Q: The target is a TusA family sulfurtransferase from Alphaproteobacteria, and the binder is a nanobody, numbered sequentially along its chain.

Target sequence: METLDVRGLKCPLPVLKANKALRGMAPGAELLVLATDPAAEKDFPAFAEETGHGLVSLAKEDEVLRVVLRRREG

Starting nanobody: QWQLVESGGGLVQAGGSLRLSCTASGRSDLERVEGWYRQTAGNEREWVAMIGDDGFRLYADSVKGRFTISRDNAKNTVYLQMNSLKPEDTAVYYCARFELPDDPLGQYDYWGQGTPVTVSS

Predicted starting complex, target first:
């Protein structure tokens, strides 16, 4: 599973960089995103809905949001 | 070297509509994302909408269903169509362009000068 570390970046940059990373990945591959911006908690579900990428999990540990996204088919 | 020029702001009554434009000068081979931000006095700049290089669009909750971002690549221009305007939408609106290199932490950000929008009740 590929990891994207965007801790310290603020909205909308974590989502933008996740989108760029997912486009370089095979369909069905999973991406772990690490973010600290509080907005990311709302932004990543909205991003997944808009793009069709899967939202596999979303959890916060030690003030770090850990998002697992799945590259959509197509 | 990059210049972003906003236009289309003004005074409008609540319930009205405005269309903002942001035209970029210059060229880049990097992937780009354009967006709109707004700022009221004494507050930090607030993200409003964005459009990615692949055309995906994302909106702040406060404007969903009322604002639409779009892009005309031939004119190197990004638009923000603002409908059903509320006095709370009063702000200076800035367009921004982000160029994303392969380094995941790298970016280049460019900002326009801002275009004021006043929505009266």
């Amino acid at each position: 599973m590929e990891t994207l570390d965007v801790r310290g970046l603020k909205c909308p940059l974590p989502v933008l960089k996740a989108n760029k990373a997912l486009r370089g990945m095979a369909p069905g591959a999973e991406l772990l995103v690490l973010a600290t911006d509080p907005a990311a908690e709302k932004d990543f579900p909205a991003f997944a809905e808009e793009t069709g990428h899967g939202l596999v999990s979303l959890a916060k540990e030690d003030e770090v949001l850990r998002v697992v996204l799945r590259r959509r088919e197509g | 070297q990059w210049q972003l020029v906003e236009s289309g702001g003004g005074l409008v009554q609540a319930g009205g509509s405005l269309r903002l434009s942001c035209t970029a000068s210059g060229r880049s081979d990097l992937e780009r994302v354009e967006g709109w931000y707004r700022q009221t006095a004494g507050n930090e700049r607030e993200w409003v909408a964005m459009i990615g290089d692949d055309g995906f669009r994302l909106y702040a909750d406060s404007v969903k269903g009322r604002f639409t971002i779009s892009r005309d690549n031939a004119k190197n221009t990004v638009y923000l169509q603002m409908n059903s305007l509320k006095p709370e939408d009063t702000a200076v609106y800035y367009c921004a362009r982000f160029e994303l290199p392969d380094d995941p932490l790298g970016q280049y950000d460019y900002w326009g000068q801002g275009t004021p929008v006043t929505v009266s009740s």

What site does the nanobody cover?

A: A mostly helical surface, where target P12, L13, V15, L16, A46 and F47 offer nonpolar contacts alongside the charged K17, K20, R23, K42, D43 and E50. All the structures and effects discussed here are computed predictions, untested by experiment. Each step modifies the best design so far, called the parent.

Q: What does L105H do in the nanobody's CDR3?

A: It is predicted to be neutral. Neither leucine nor histidine holds a lasting contact with the target, which probably explains the indifference. The starting design remains the parent.

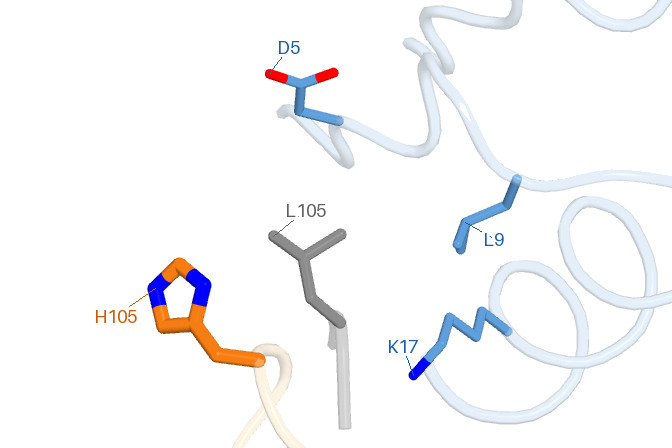
L105H near target D5, L9 and K17, with the old side chain gray, the new one orange and target residues blue. In every panel, a dashed line is a polar contact in that particular model; the text follows the consensus of the predictions, so the two can differ.

Q: And L58M, in CDR2?

A: By the score, it is level with the parent and is not kept. Leucine rests against target A46, while the more flexible methionine lies against D43, apparently an even trade.

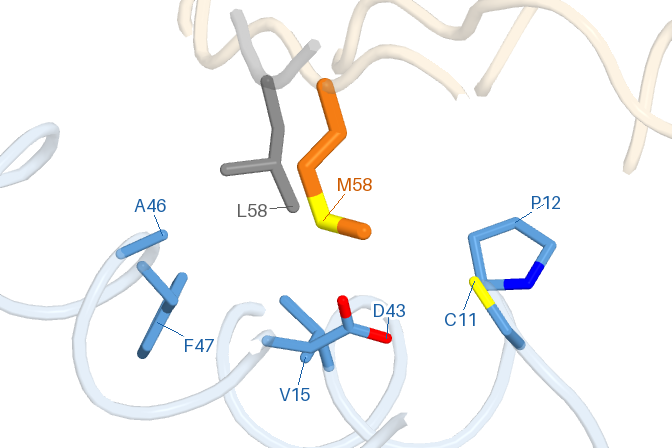
L58M with target C11, P12, V15, D43, A46 and F47.

Q: What about an aromatic ring there, L58Y?

A: This is also predicted to be neutral, so leucine stays. Tyrosine meets target P12 instead of A46. Elsewhere, binder K64 gains a salt bridge to target E50, while binder D54 loses its hydrogen bond to target N19 and binder F56 leaves target V15. These changes may cancel.

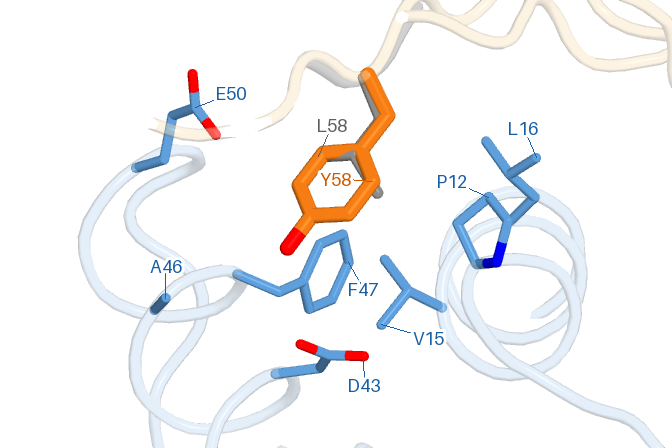
L58Y, with the old binder overlaid on the new pose, among target P12, V15, L16, D43, A46, F47 and E50.

Q: How does D54Q fare, also in CDR2?

A: The model finds it about as likely to bind, and the parent stands. Aspartate hydrogen-bonds to target N19 and lies against R23. Uncharged glutamine keeps only the R23 contact, suggesting that the hydrogen bond contributes little here.

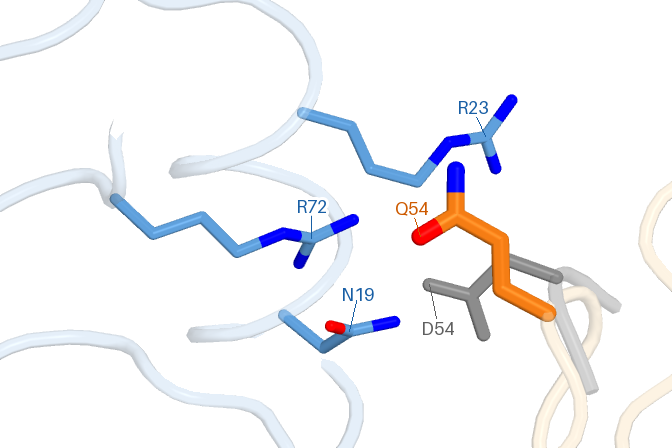
D54Q beside target N19, R23 and R72.

Q: What follows from P101G in CDR3?

A: Predicted stability is essentially unchanged, so proline stays. It only grazes target K20, whereas glycine makes a backbone hydrogen bond to that lysine. The added flexibility of glycine may offset the new bond.

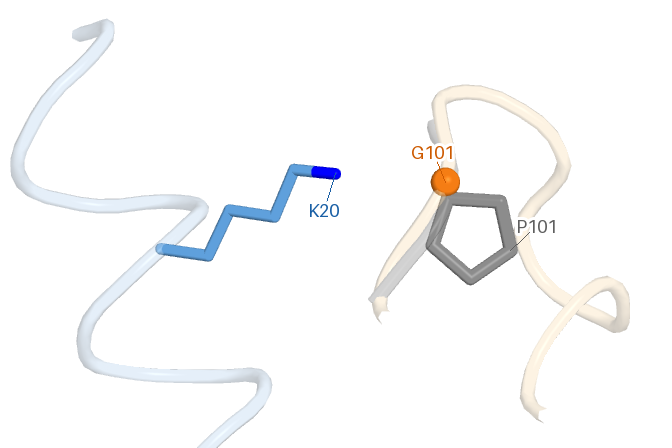
P101G next to target K20.

Q: What happens with F56N in CDR2?

A: It is predicted to destabilize the complex and is dropped. Phenylalanine nestles against target V15, N19, F47 and T51. The asparagine variant cannot be placed reliably, so its contacts are unknown, but a small polar amide is plausibly a poor substitute for a broad nonpolar ring.

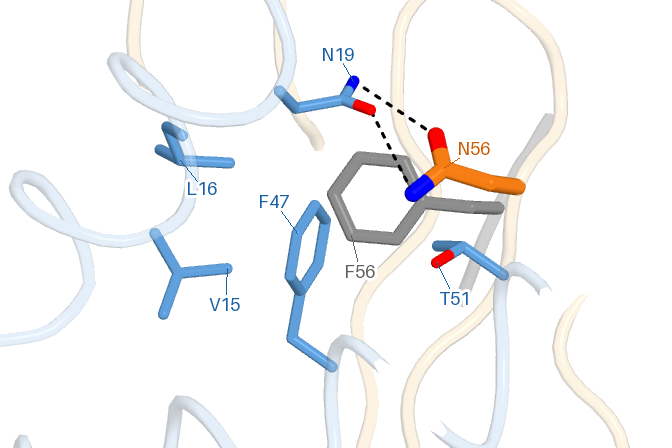
F56N with target V15, L16, N19, F47 and T51.

Q: And Q107Y, in CDR3?

A: This replacement is predicted to be beneficial, and the variant becomes the parent. Glutamine scarcely reaches target L13, while tyrosine lies against both L9 and L13. Its ring probably gives those leucines a better nonpolar partner than an amide does.

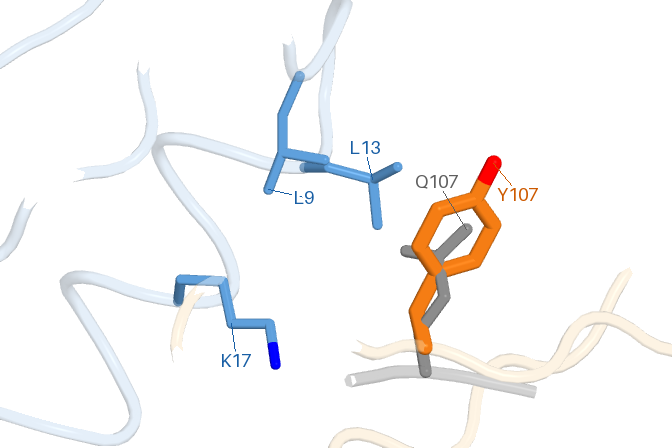
Q107Y near target L9, L13 and K17.

Q: What does E31Y do in CDR1?

A: It ties with the parent by the score and is set aside. In this parent, glutamate contacts target K20. Tyrosine spreads across target L16, N19, K20 and R23 and hydrogen-bonds to N19. The contacts do not explain why this wider footprint brings no gain.

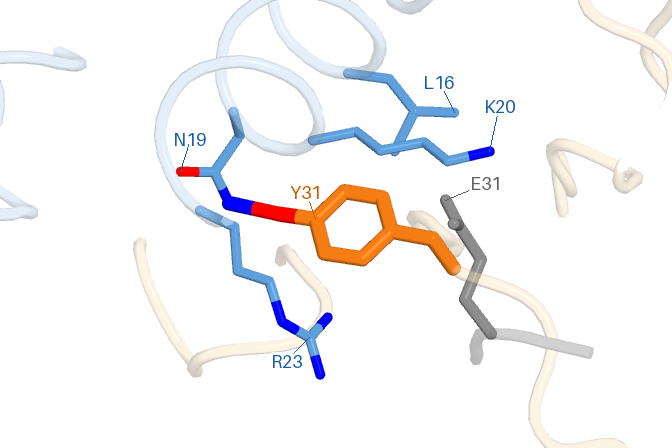
E31Y among target L16, N19, K20 and R23.

Q: How about G106K in CDR3?

A: The predicted effect is neutral, and glycine stays. Both residues form a backbone hydrogen bond to target K17, which seems to need no particular side chain. Binder D54 and P104 pick up contacts with target R23 and L4, respectively, without evident benefit.

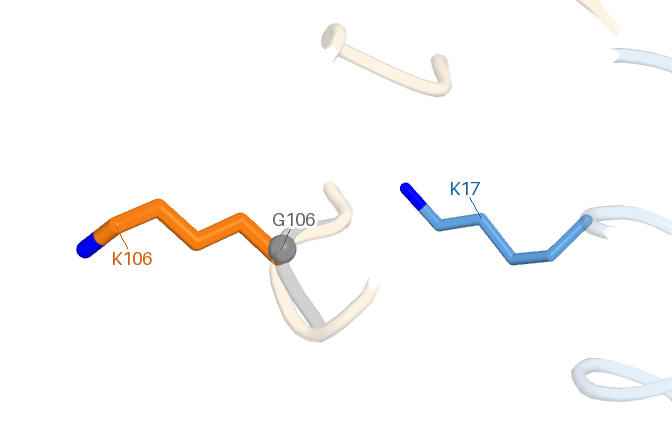
G106K beside target K17.

Q: Back in CDR1, what about E31D?

A: By the model, binding is about as likely as before, so the parent is unchanged. The shorter aspartate gives up glutamate's contact with target K20 and only brushes R23. That glutamate contact appears to be worth little.

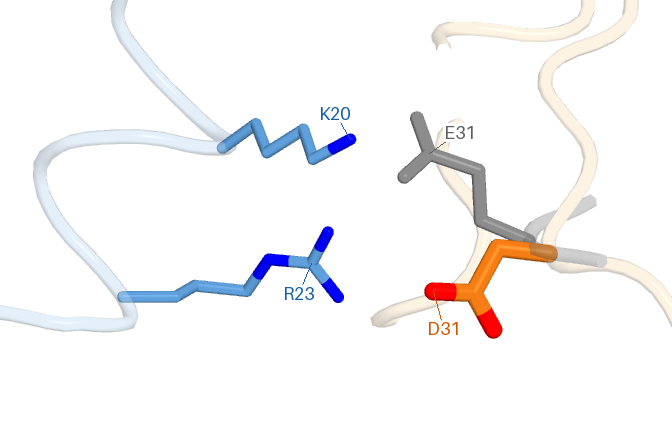
E31D with target K20 and R23.

Q: What comes of L100W in CDR3?

A: It is inferior by the score and is not kept. Leucine sits against target L16 and K17 and makes a backbone hydrogen bond to K20. Tryptophan touches L16 and K20 but lacks that bond. Binder F56 also loses target V15, and binder F98 loses target L13, so the bulky ring may disturb the wider fit.

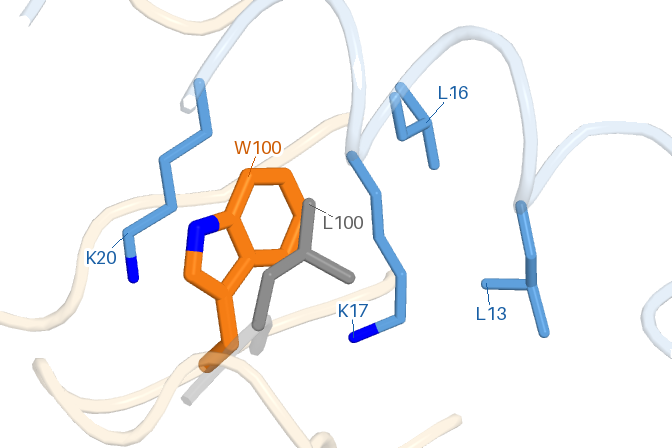
L100W among target L13, L16, K17 and K20.

Q: And V33L, in CDR1?

A: It is predicted to be neutral, leaving valine in place. Both side chains meet target L16, and the extra carbon seems to add nothing to an existing hydrophobic contact.

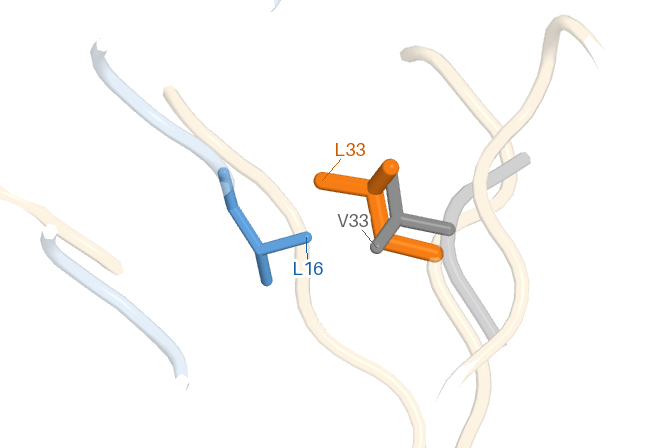
V33L next to target L16.

Q: What about changing CDR1 and CDR2 together, with E31P+D54E?

A: The pair is predicted to stabilize the complex greatly, and both replacements join Q107Y in the parent. Proline keeps the contact with target K20. At binder position 54, a hydrogen bond to target N19 gives way to close contact and a salt bridge with R23. Binder R57 also gains a backbone hydrogen bond to target E50. The longer acid may reach the arginine better, and proline may stiffen CDR1, but neither is tried alone, so the credit cannot be divided.

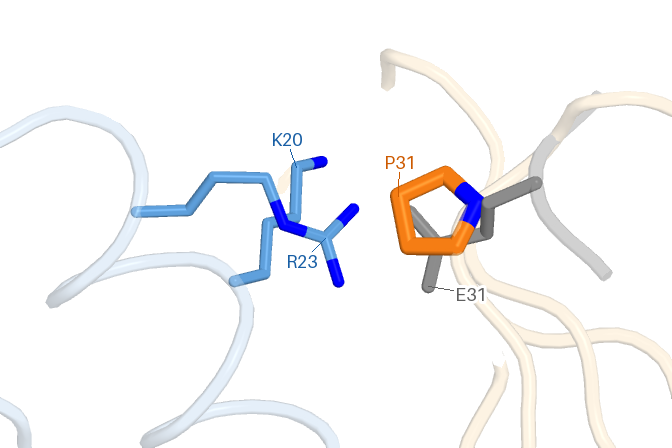
E31P near target K20 and R23.

Q: On this parent, how does L58F fare?

A: It is predicted to be strongly deleterious and is discarded. Leucine now fits against target V15, A46 and F47, whereas phenylalanine only skims V15, D43 and A46. The flat ring probably cannot settle where the branched chain does. Tyrosine is tolerated on the starting design, where leucine meets only A46, so the demand on shape may depend on the parent.

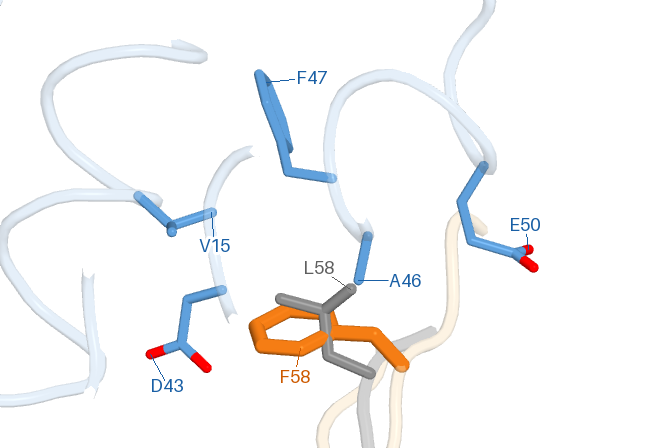
L58F with target V15, D43, A46, F47 and E50.

Q: And L58G?

A: The model makes this variant far less likely to bind, so leucine stays. Glycine keeps none of the contacts with target V15, A46 and F47. Binder M50 reaches target V15, and binder R57 swaps its backbone hydrogen bond to target E50 for a salt bridge, but neither seems to make up for the missing side chain.

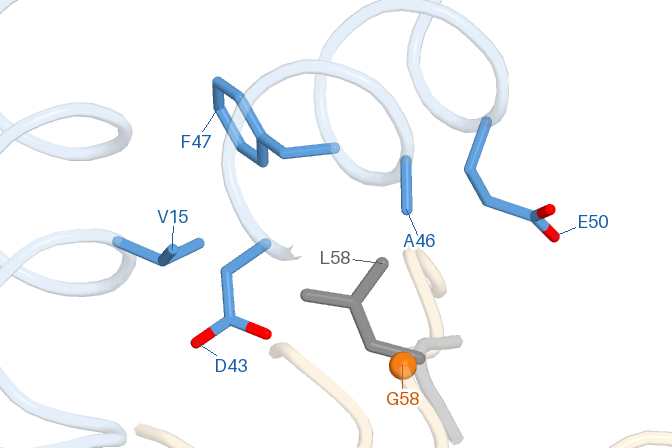
L58G with target V15, D43, A46, F47 and E50.

Q: What does Y107F do in CDR3?

A: It leaves predicted stability about the same, and tyrosine is retained. Either ring rests on target L13, suggesting that the ring matters here and the hydroxyl is dispensable.

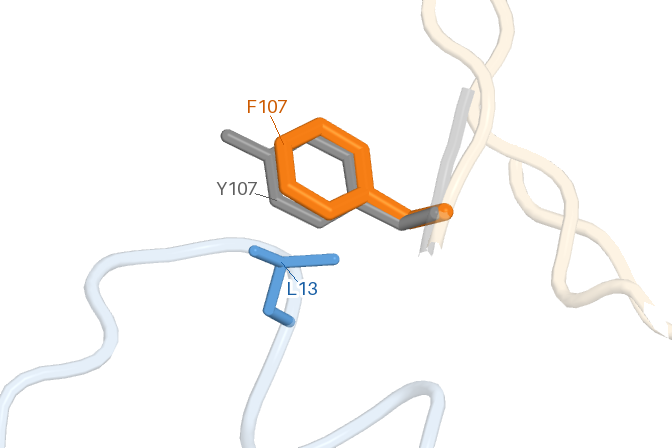
Y107F beside target L13.

Q: How about R32Y in CDR1?

A: It is superior by the score and becomes the parent. Arginine and tyrosine both make only glancing contact with target L16, so the contacts do not account for the gain. An effect on loop shape, or less positive charge near a lysine-rich helix, is possible.

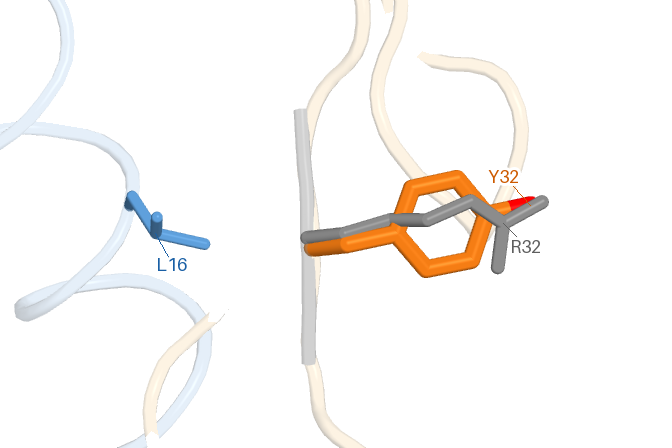
R32Y near target L16.

Q: What happens with F98I in CDR3?

A: It is predicted to destabilize the complex severely and is dropped. In this parent, phenylalanine presses against target P12, while isoleucine only grazes L13 and L16. Binder E54 gains a hydrogen bond to target N19, but that apparently cannot compensate for the ring's reach and surface.

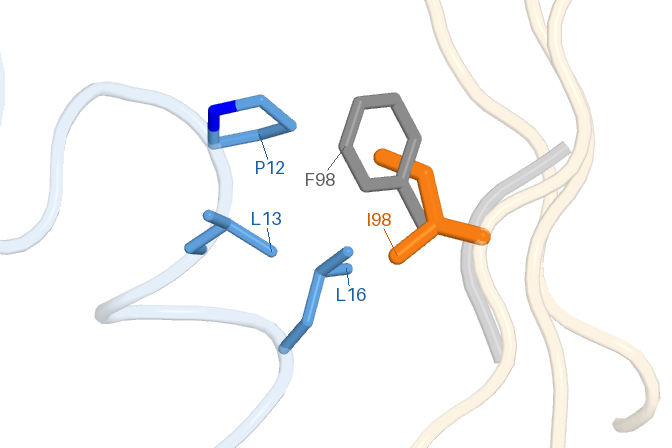
F98I among target P12, L13 and L16.

Q: And F56T, in CDR2?

A: The prediction is strongly deleterious, so phenylalanine stays. Its contacts with target V15, N19, F47 and T51 shrink to faint touches on N19 and T51. The changes spread: binder V33, R57 and L58 lose their respective contacts with target P12, E50 and V15, while binder Y37, F98 and G106 gain ones with target P12, L16 and K17. As with asparagine, a small polar side chain seems unable to cover this patch.

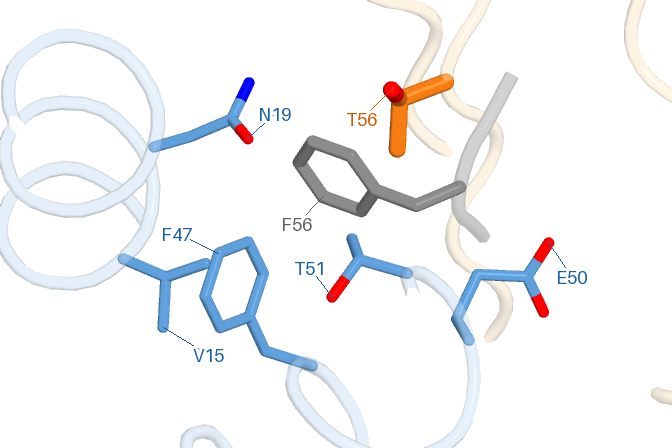
F56T with target V15, N19, F47, E50 and T51.

Q: Which design is best overall?

A: The one carrying E31P+R32Y+D54E+Q107Y. It is far superior to the start by the score, and its interface is modelled with confidence.

Its sequence: QWQLVESGGGLVQAGGSLRLSCTASGRSDLPYVEGWYRQTAGNEREWVAMIGDEGFRLYADSVKGRFTISRDNAKNTVYLQMNSLKPEDTAVYYCARFELPDDPLGYYDYWGQGTPVTVSS

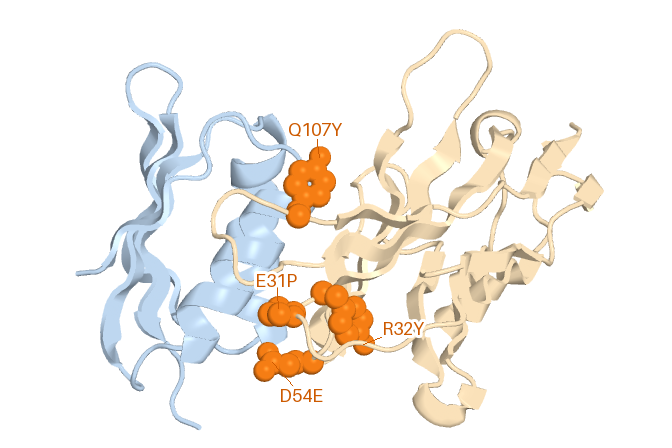
The whole final complex, with the target pale blue, the binder pale orange and side chains that differ from the start as orange spheres.

Q: What does this target want from a binder?

A: The predictions favor well-fitted nonpolar side chains at the core. In CDR2, that means phenylalanine at 56 and leucine at 58, both against target V15 and F47. In CDR3, it means phenylalanine at 98 against target P12, leucine at 100 along target L16, K17 and K20, and tyrosine or phenylalanine at 107 against target L13.

Around that core, they favor binder P31 together with E54, the latter pairing with target R23, and binder Y32 for reasons that remain unclear. Binder D53 and D61 form modelled salt bridges with target R23 and K42, though no step probes them.

The predictions argue against small polar residues at binder position 56, isoleucine at 98, tryptophan at 100, and glycine or phenylalanine at 58 once leucine is closely seated. The replacements tried at 33, 101, 105 and 106 make little difference. Fit at the core appears to count for more than added bulk or extra contacts.